Substitutions in an antibody Fv modeled against a Shimia MoaD/ThiS family protein

The target was a MoaD/ThiS family protein from Shimia: MVDVTLWSSMRRFADGQETVSVAGNTVGEVLQNLVTSYPGLEPVIEDGASLAVNGEYAGDSLQMEIKEGDEVFLLQRVRGG

The starting Fv, with its heavy chain (HC) and light chain (LC) each numbered sequentially, was: VH: EVQLQQSGAELVRPGALVKLSCKASGFTFRRSQAHWVKQRPEQGLELIGWIKPATGKTIYDPKFQDKASITADTSSNTAYLQLSSLTSEDTAVYYCARRTVLQKGYWGQGTTLTVSS VL: DIKMTQSPSSMSASLGESVTITCKASRDIYKTLSWYQQKPWKSPKTLIYYSNRLQDGVPSRFSGSGSGQDYSLTISSLESDDTATYYCLQGVGDLYTFGSGTKLELK

Predicted starting complex, target first:
């Protein structure tokens, strides 16, 4: 299981939880399982949200490995403003 | 209601240059990837290349590096495919497509390009 | 540079049957594979993404599976409207590649 920390704007799609746990060994698998468990996250991920794993933003690098104990965040990069 | 609205059919002469457009709506264009795909009559699908509008990063299939130029305008949510030095081999339908992070796909209606002498 | 081998190139099947179309990648593509349906004179329609997820509006009689190098699309309870060409697409790395297509005709 991988613990994924959500940005505050995304927590309404996961029952207000700051951190959720899903299975997966890659970025793609974790994103898929996030959407399966929390369908409200799908539009956010479609709009470009992805994982950061130990400080490295994955984007669409779905093959990036995730190991037990990794620090994983679901976040969305925005252009300045 | 994701939409990719492509420009109209083109009839052009060999050696000419053409610029095709793909206007996006219903999603955040600058955070997406815009893909261009070629399909010759009764042939399969070939990737030409893609662009990330937020950064301007482009990638081309080697077959198209000297043929195609892909650009995007984030202010108008439009991707462009420019084709140069046209020959009969460029006669095809050209599709734009959007793919999400999980590779969910959306396709435009296609633009027919006919190169005729 | 990832080669996709799609088979069969064509097939015929009867209404109500099930068929399976396969794509094999030259290396692990980490489930980053989509399936498309294309009817004559129409743009491709996405059926499946990320190996096994249905696109919105696609009936559940379409299903995808696979991991590593080996992927399949299964169409159950075939209808005459399923007559089309089917393509796989791998999306790993910078250069995406399509399978060569499978033309399906209903008898």
């Amino acid at each position: 299981m991988v613990d994924v920390t959500l940005w505050s704007s995304m927590r309404r799609f996961a029952d207000g939880q700051e951190t959720v746990s899903v299975a997966g060994n890659t970025v793609g698998e974790v994103l898929q399982n996030l959407v399966t468990s929390y369908p409200g996250l799908e539009p956010v991920i479609e709009d470009g949200a992805s994982l950061a794993v130990n400080g490295e933003y994955a984007g669409d690098s779905l093959q990036m490995e995730i190991k037990e104990g990794d620090e994983v965040f679901l976040l969305q990069r925005v252009r300045g403003g | 209601e994701v939409q990719l609205q492509q420009s109209g059919a083109e009839l052009v002469r060999p050696g000419a240059l053409v610029k095709l457009s793909c206007k996006a709506s219903g999603f955040t264009f600058r955070r997406s990837q815009a893909h261009w795909v070629k399909q010759r009559p009764e042939q399969g699908l070939e990737l030409i290349g893609w662009i990330k509008p937020a950064t301007g990063k482009t990638i081309y299939d080697p077959k198209f590096q000297d043929k195609a130029s892909i650009t995007a305008d984030t202010s108008s949510n439009t991707a462009y495919l420019q084709l140069s030095s046209l020959t009969s081999e460029d006669t095809a339908v050209y599709y734009c497509a959007r793919r999400t992070v999980l590779q969910k796909g959306y396709w435009g209606q296609g633009t027919t390009l006919t190169v005729s002498s | 540079d990832i080669k996709m081998t799609q088979s069969p190139s064509s097939m015929s099947a009867s209404l109500g049957e099930s068929v399976t179309i396969t794509c094999k990648a030259s290396r692990d593509i980490y489930k980053t594979l989509s399936w498309y349906q294309q009817k004559p004179w129409k743009s491709p329609k996405t059926l499946i993404y990320y190996s096994n997820r249905l696109q919105d509006g696609v009936p559940s009689r379409f299903s995808g599976s696979g991991s590593g190098q080996d992927y399949s699309l299964t169409i159950s309870s075939l209808e005459s409207d399923d007559t089309a060409t089917y393509y796989c697409l791998q999306g790993v790395g910078d250069l995406y590649t399509f399978g060569s297509g499978t033309k399906l005709e209903l008898k």

All structures and effects on binding described here were computed and remain untested by experiment.

Following substitution of LC threonine 32 to glutamate in CDR-L1, the target was predicted to be bound about as well as by the starting design. Threonine had made no steady contact, whereas glutamate reached target Leu62 and hydrogen-bonded to Gln63. These additions brought no evident benefit, and threonine stayed.

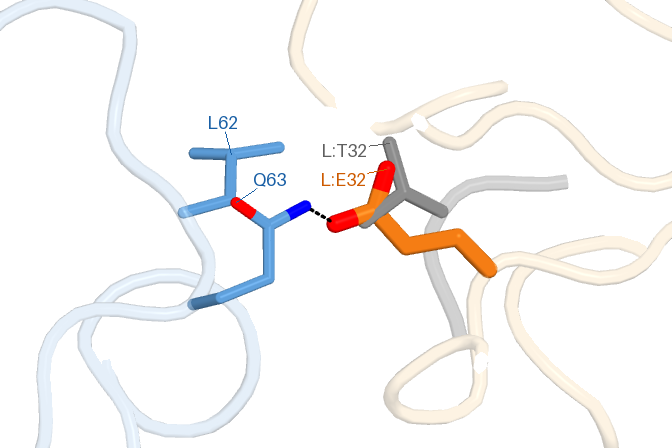
LC threonine 32 to glutamate near target Leu62 and Gln63, with the old side chain gray, the new one orange and target residues blue. Each close-up shows one of several predicted models, with close polar atoms joined by dashes; the description keeps to bonds found in a majority of the models.

The LC tyrosine 49 to arginine substitution, in the framework, was neutral with respect to predicted affinity and was set aside. Arginine hydrogen-bonded to target Gln32, where tyrosine had lacked a stable partner. Exposed hydrogen bonds often yield little because they replace bonds to water, which may apply here.

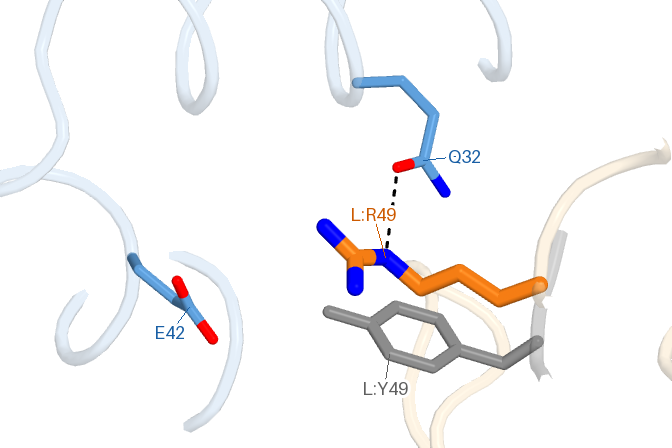
LC tyrosine 49 to arginine, with target Gln32 and Glu42.

The modeled affinity conferred by HC phenylalanine 29 to tyrosine, in CDR-H1, exceeded that of the starting design, making this the best design so far. Phenylalanine had not engaged the target, but tyrosine lay against its Glu46. The pose shifted, and HC Arg31 gained contacts with target Ile45, Glu46 and Gly48, so the benefit may have come partly from reseating the loop.

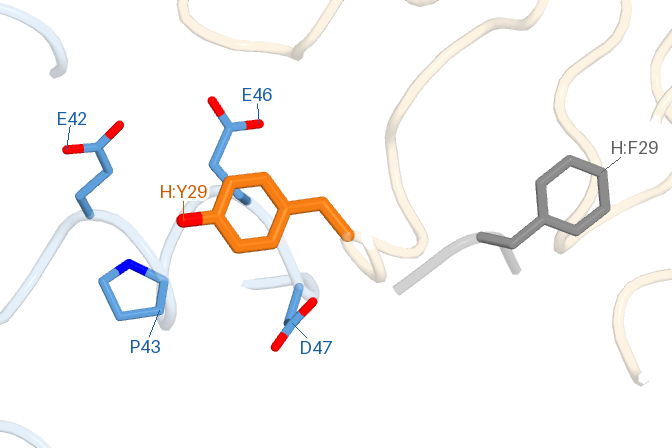
HC phenylalanine 29 to tyrosine, the old binder overlaid on the new pose, with target Glu42, Pro43, Glu46 and Asp47.

Applied to the best design so far, LC tyrosine 50 to isoleucine in CDR-L2 strongly disfavored predicted binding and was dropped. Tyrosine had covered target Gly28, Glu29 and Gln32 and hydrogen-bonded to the Glu29 backbone. Isoleucine touched only Gln32, and HC Leu102 lost its hold on that residue. A short, branched side chain apparently could not replace a flat ring with a polar tip on this helix.

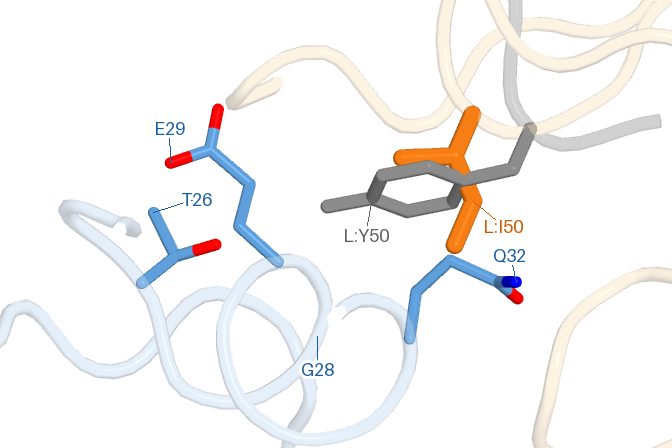
LC tyrosine 50 to isoleucine, with target Thr26, Gly28, Glu29 and Gln32.

For the HC arginine 31 to histidine variant, in CDR-H1, computed binding persisted essentially unchanged, and arginine was kept. Arginine had formed a salt bridge with target Asp60 and hydrogen bonds to the backbone of Ile45, Glu46, Ala49 and Gly59. Histidine gave these up, staying against Asp47 and Gly48 and bonding to the Asp47 backbone. The contacts did not explain why this cost so little.

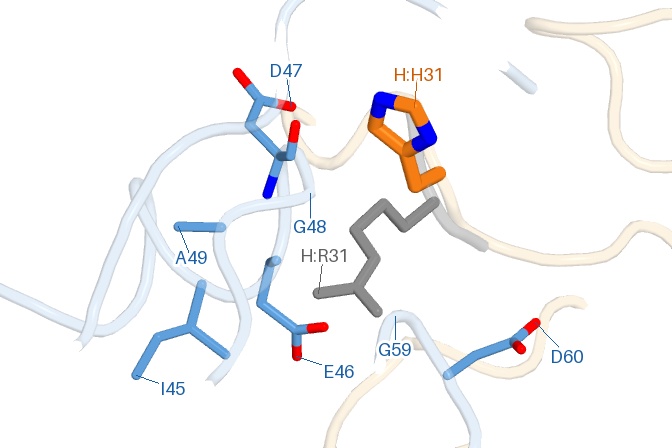
HC arginine 31 to histidine, with target Ile45 through Ala49, Gly59 and Asp60.

Following a step combining HC tyrosine 29 to leucine, HC leucine 102 to tyrosine in CDR-H3, and LC tyrosine 50 to phenylalanine, predicted binding was far weaker, and all were discarded. The original residues had engaged target Glu46, the surface around Leu31 and Ile45, and the Glu29 backbone, respectively. The variant could not be placed reliably, and no single substitution could be blamed.

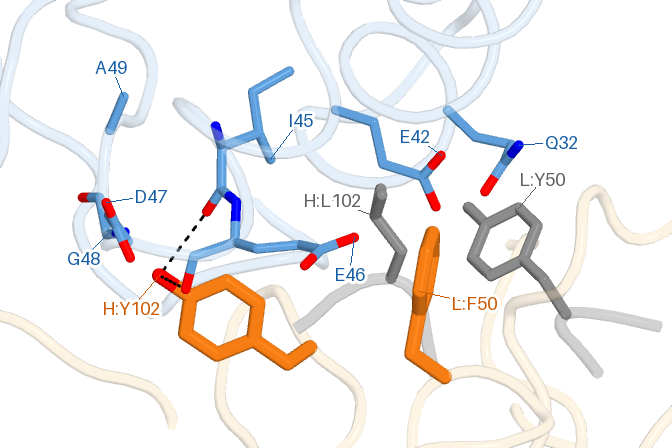
HC leucine 102 to tyrosine and LC tyrosine 50 to phenylalanine, with target Gln32, Glu42 and Ile45 through Ala49.

The LC glycine 91 to serine substitution in CDR-L3 enhanced predicted affinity and was carried forward. Neither residue made lasting contact with the target, although HC Gln103 now rested on target Leu62 and HC Leu102 no longer packed against Glu46. Serine restricts the backbone more than glycine and may have helped position neighboring CDR-H3, but the contacts left the cause open.

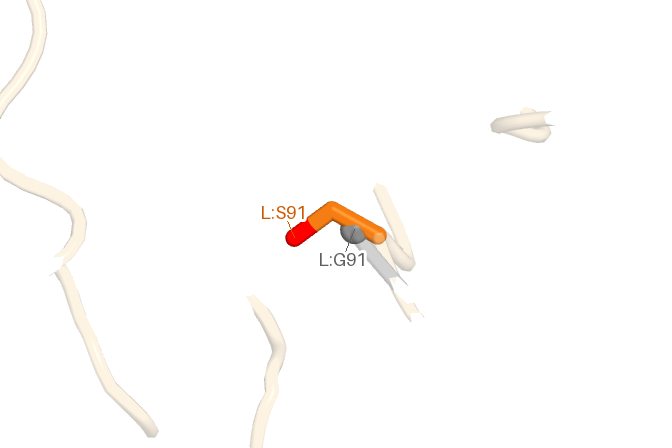
LC glycine 91 to serine, with no target residue close enough to draw.

The computed affinity conferred by HC lysine 52 to histidine, in CDR-H2, trailed that of the best design so far, so lysine remained. Lysine had formed a salt bridge with target Asp60, which the shorter, mostly uncharged histidine only grazed. Backbone hydrogen bonds from HC Arg30 and Arg31 to target Asp47 and Glu46 also disappeared. Reach and charge both seemed useful here.

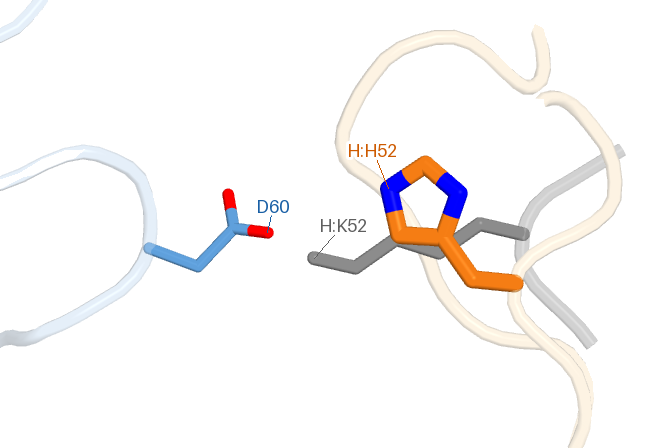
HC lysine 52 to histidine, with target Asp60.

Applied next, HC leucine 102 to threonine sharply disfavored modeled binding and was rejected. Leucine had packed against target Leu31, Gln32, Val35 and Glu42. Threonine preserved the backbone hydrogen bonds to Gln32 and Glu46 but packed only against Gln32, and LC Tyr50 drew away from target Gly28. The smaller, more polar side chain probably left a partly hydrophobic site underfilled.

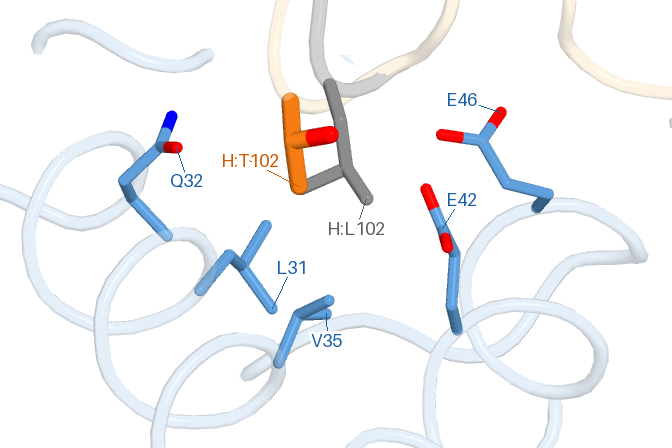
HC leucine 102 to threonine, with target Leu31, Gln32, Val35, Glu42 and Glu46.

For the variant combining HC valine 101 to phenylalanine in CDR-H3 with LC glycine 93 to serine and tyrosine 96 to serine in CDR-L3, predicted binding improved, and all were adopted. Valine had leaned on target Glu46. Phenylalanine kept the backbone hydrogen bond to that residue while spreading over Leu31, Ile45, Asp60 and Leu62. Neither LC position touched the target steadily, before or after. Burial of the ring against hydrophobic residues was a plausible cause, but no variant isolated it.

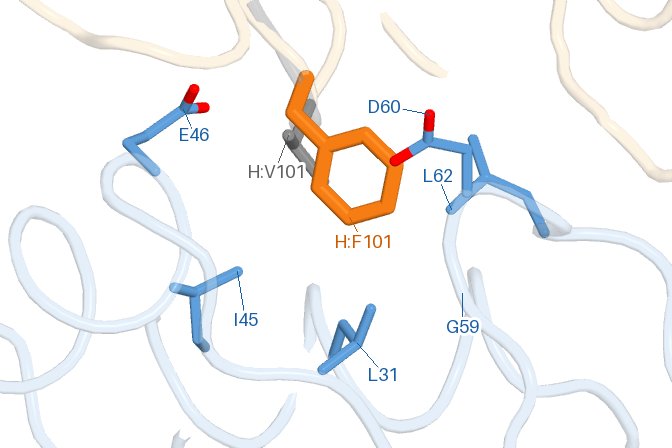
HC valine 101 to phenylalanine, with target Leu31, Ile45, Glu46, Gly59, Asp60 and Leu62.

Following LC valine 92 to aspartate in CDR-L3, the target was expected to be bound about as well as by the best design so far, which kept valine. Valine had rested against target Gln63, whereas aspartate scarcely reached it, suggesting that this contact mattered little.

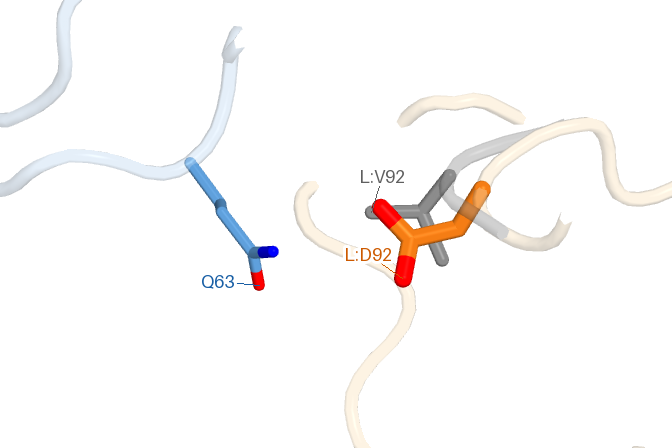
LC valine 92 to aspartate, with target Gln63.

The HC leucine 102 to arginine substitution reduced predicted affinity and was not retained. Arginine added a salt bridge to target Glu42, a hydrogen bond to Gln32 and contact with Val35, but lost leucine's packing against Leu31, Ile45 and Glu46. As with threonine, the backbone bonds survived, pointing to nonpolar fit as leucine's advantage.

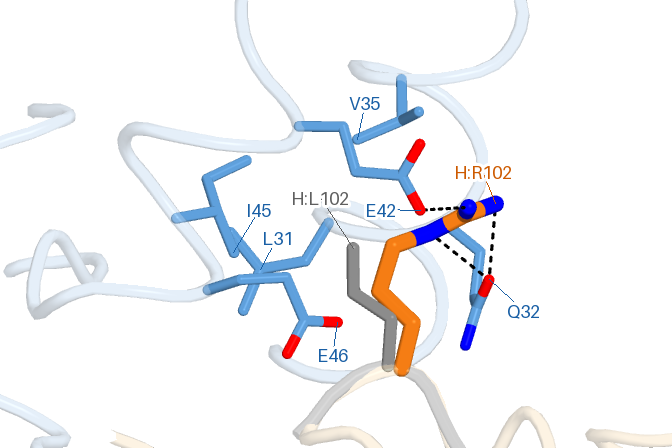
HC leucine 102 to arginine, with target Leu31, Gln32, Val35, Glu42, Ile45 and Glu46.

The modeled affinity conferred by HC alanine 54 to serine, in CDR-H2, roughly equaled that of the best design so far, and alanine stayed. In this pose neither residue consistently met the target, so the added hydroxyl apparently had nothing to engage.

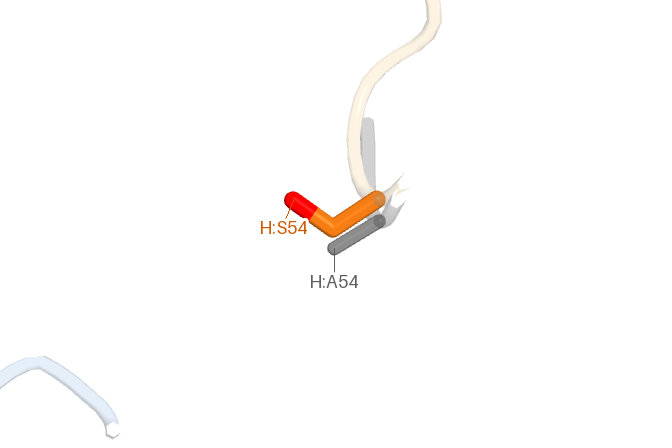
HC alanine 54 to serine, with no target residue near enough to show.

Applied together, HC arginine 31 to tyrosine, HC leucine 102 to proline and LC arginine 53 to alanine in CDR-L2 greatly disfavored predicted binding and were abandoned. No dependable pose emerged. HC Arg31 had supplied a polar network, and LC Arg53 had hydrogen-bonded to target Asn33 and Thr36. Proline lacks the amide hydrogen that leucine's backbone can donate, but the individual effects could not be separated.

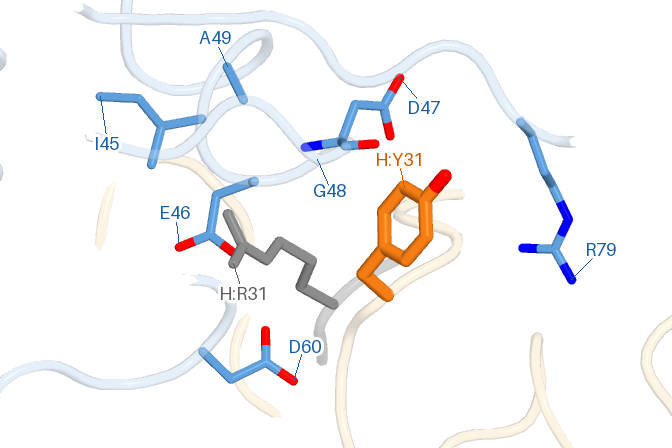
HC arginine 31 to tyrosine, the variant overlaid on the earlier pose, with target Ile45 through Ala49, Asp60 and Arg79.

For the HC tyrosine 29 to asparagine variant, computed binding was little changed, and tyrosine was retained. Asparagine lost tyrosine's contact with target Pro43 but still met Glu46. Since tyrosine had outperformed phenylalanine, a polar group may have mattered more here than an aromatic ring.

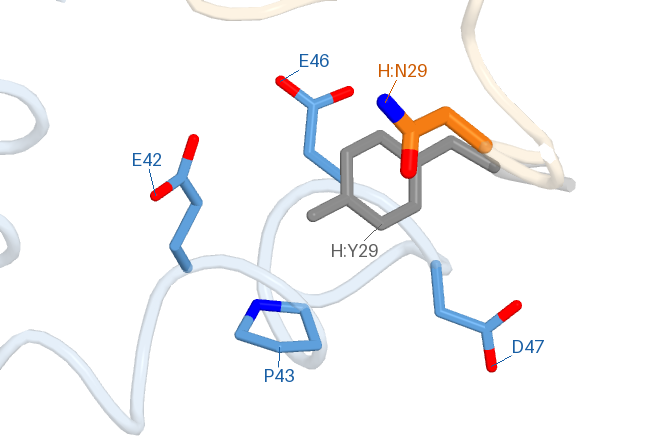
HC tyrosine 29 to asparagine, with target Glu42, Pro43, Glu46 and Asp47.

The best design overall, predicted to bind far better than the start and with a confidently modeled interface, carried HC Tyr29 and Phe101 with LC Ser91, Ser93 and Ser96: VH: EVQLQQSGAELVRPGALVKLSCKASGFTYRRSQAHWVKQRPEQGLELIGWIKPATGKTIYDPKFQDKASITADTSSNTAYLQLSSLTSEDTAVYYCARRTFLQKGYWGQGTTLTVSS VL: DIKMTQSPSSMSASLGESVTITCKASRDIYKTLSWYQQKPWKSPKTLIYYSNRLQDGVPSRFSGSGSGQDYSLTISSLESDDTATYYCLQSVSDLSTFGSGTKLELK

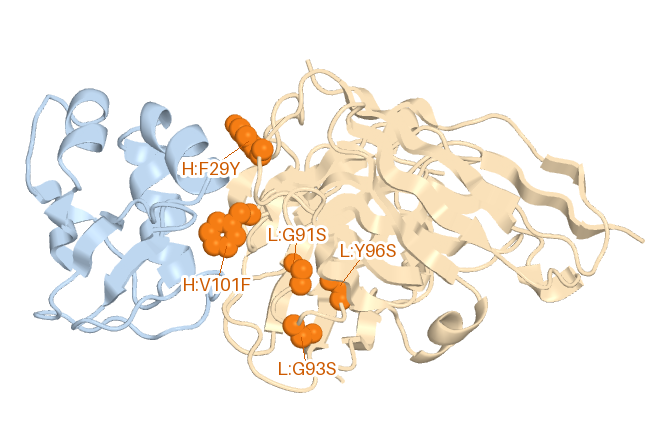
The final complex, with the target pale blue, the binder pale orange and side chains differing from the start as orange spheres.

The predictions favored a hydrophobic center with a polar rim. At the center, HC Leu102 packed against target Leu31 and Ile45, with its backbone bonded to Gln32 and Glu46. HC Phe101 extended this cover to target Leu62, although it was tested only alongside LC Ser93 and Ser96. Around them, the models preferred tyrosine at LC 50 against target Gly28 and Glu29, lysine at HC 52 opposite target Asp60, and tyrosine or asparagine at HC 29 beside target Glu46. Serine was favored over glycine at LC 91 without direct contact, and HC 31 accepted arginine or histidine. The predictions argued against a small polar or charged residue at HC 102, trading the LC Tyr50 ring for a branched aliphatic side chain, and giving up the HC Lys52 salt bridge, while extra hydrogen bonds from LC 32 or 49 offered no clear gain.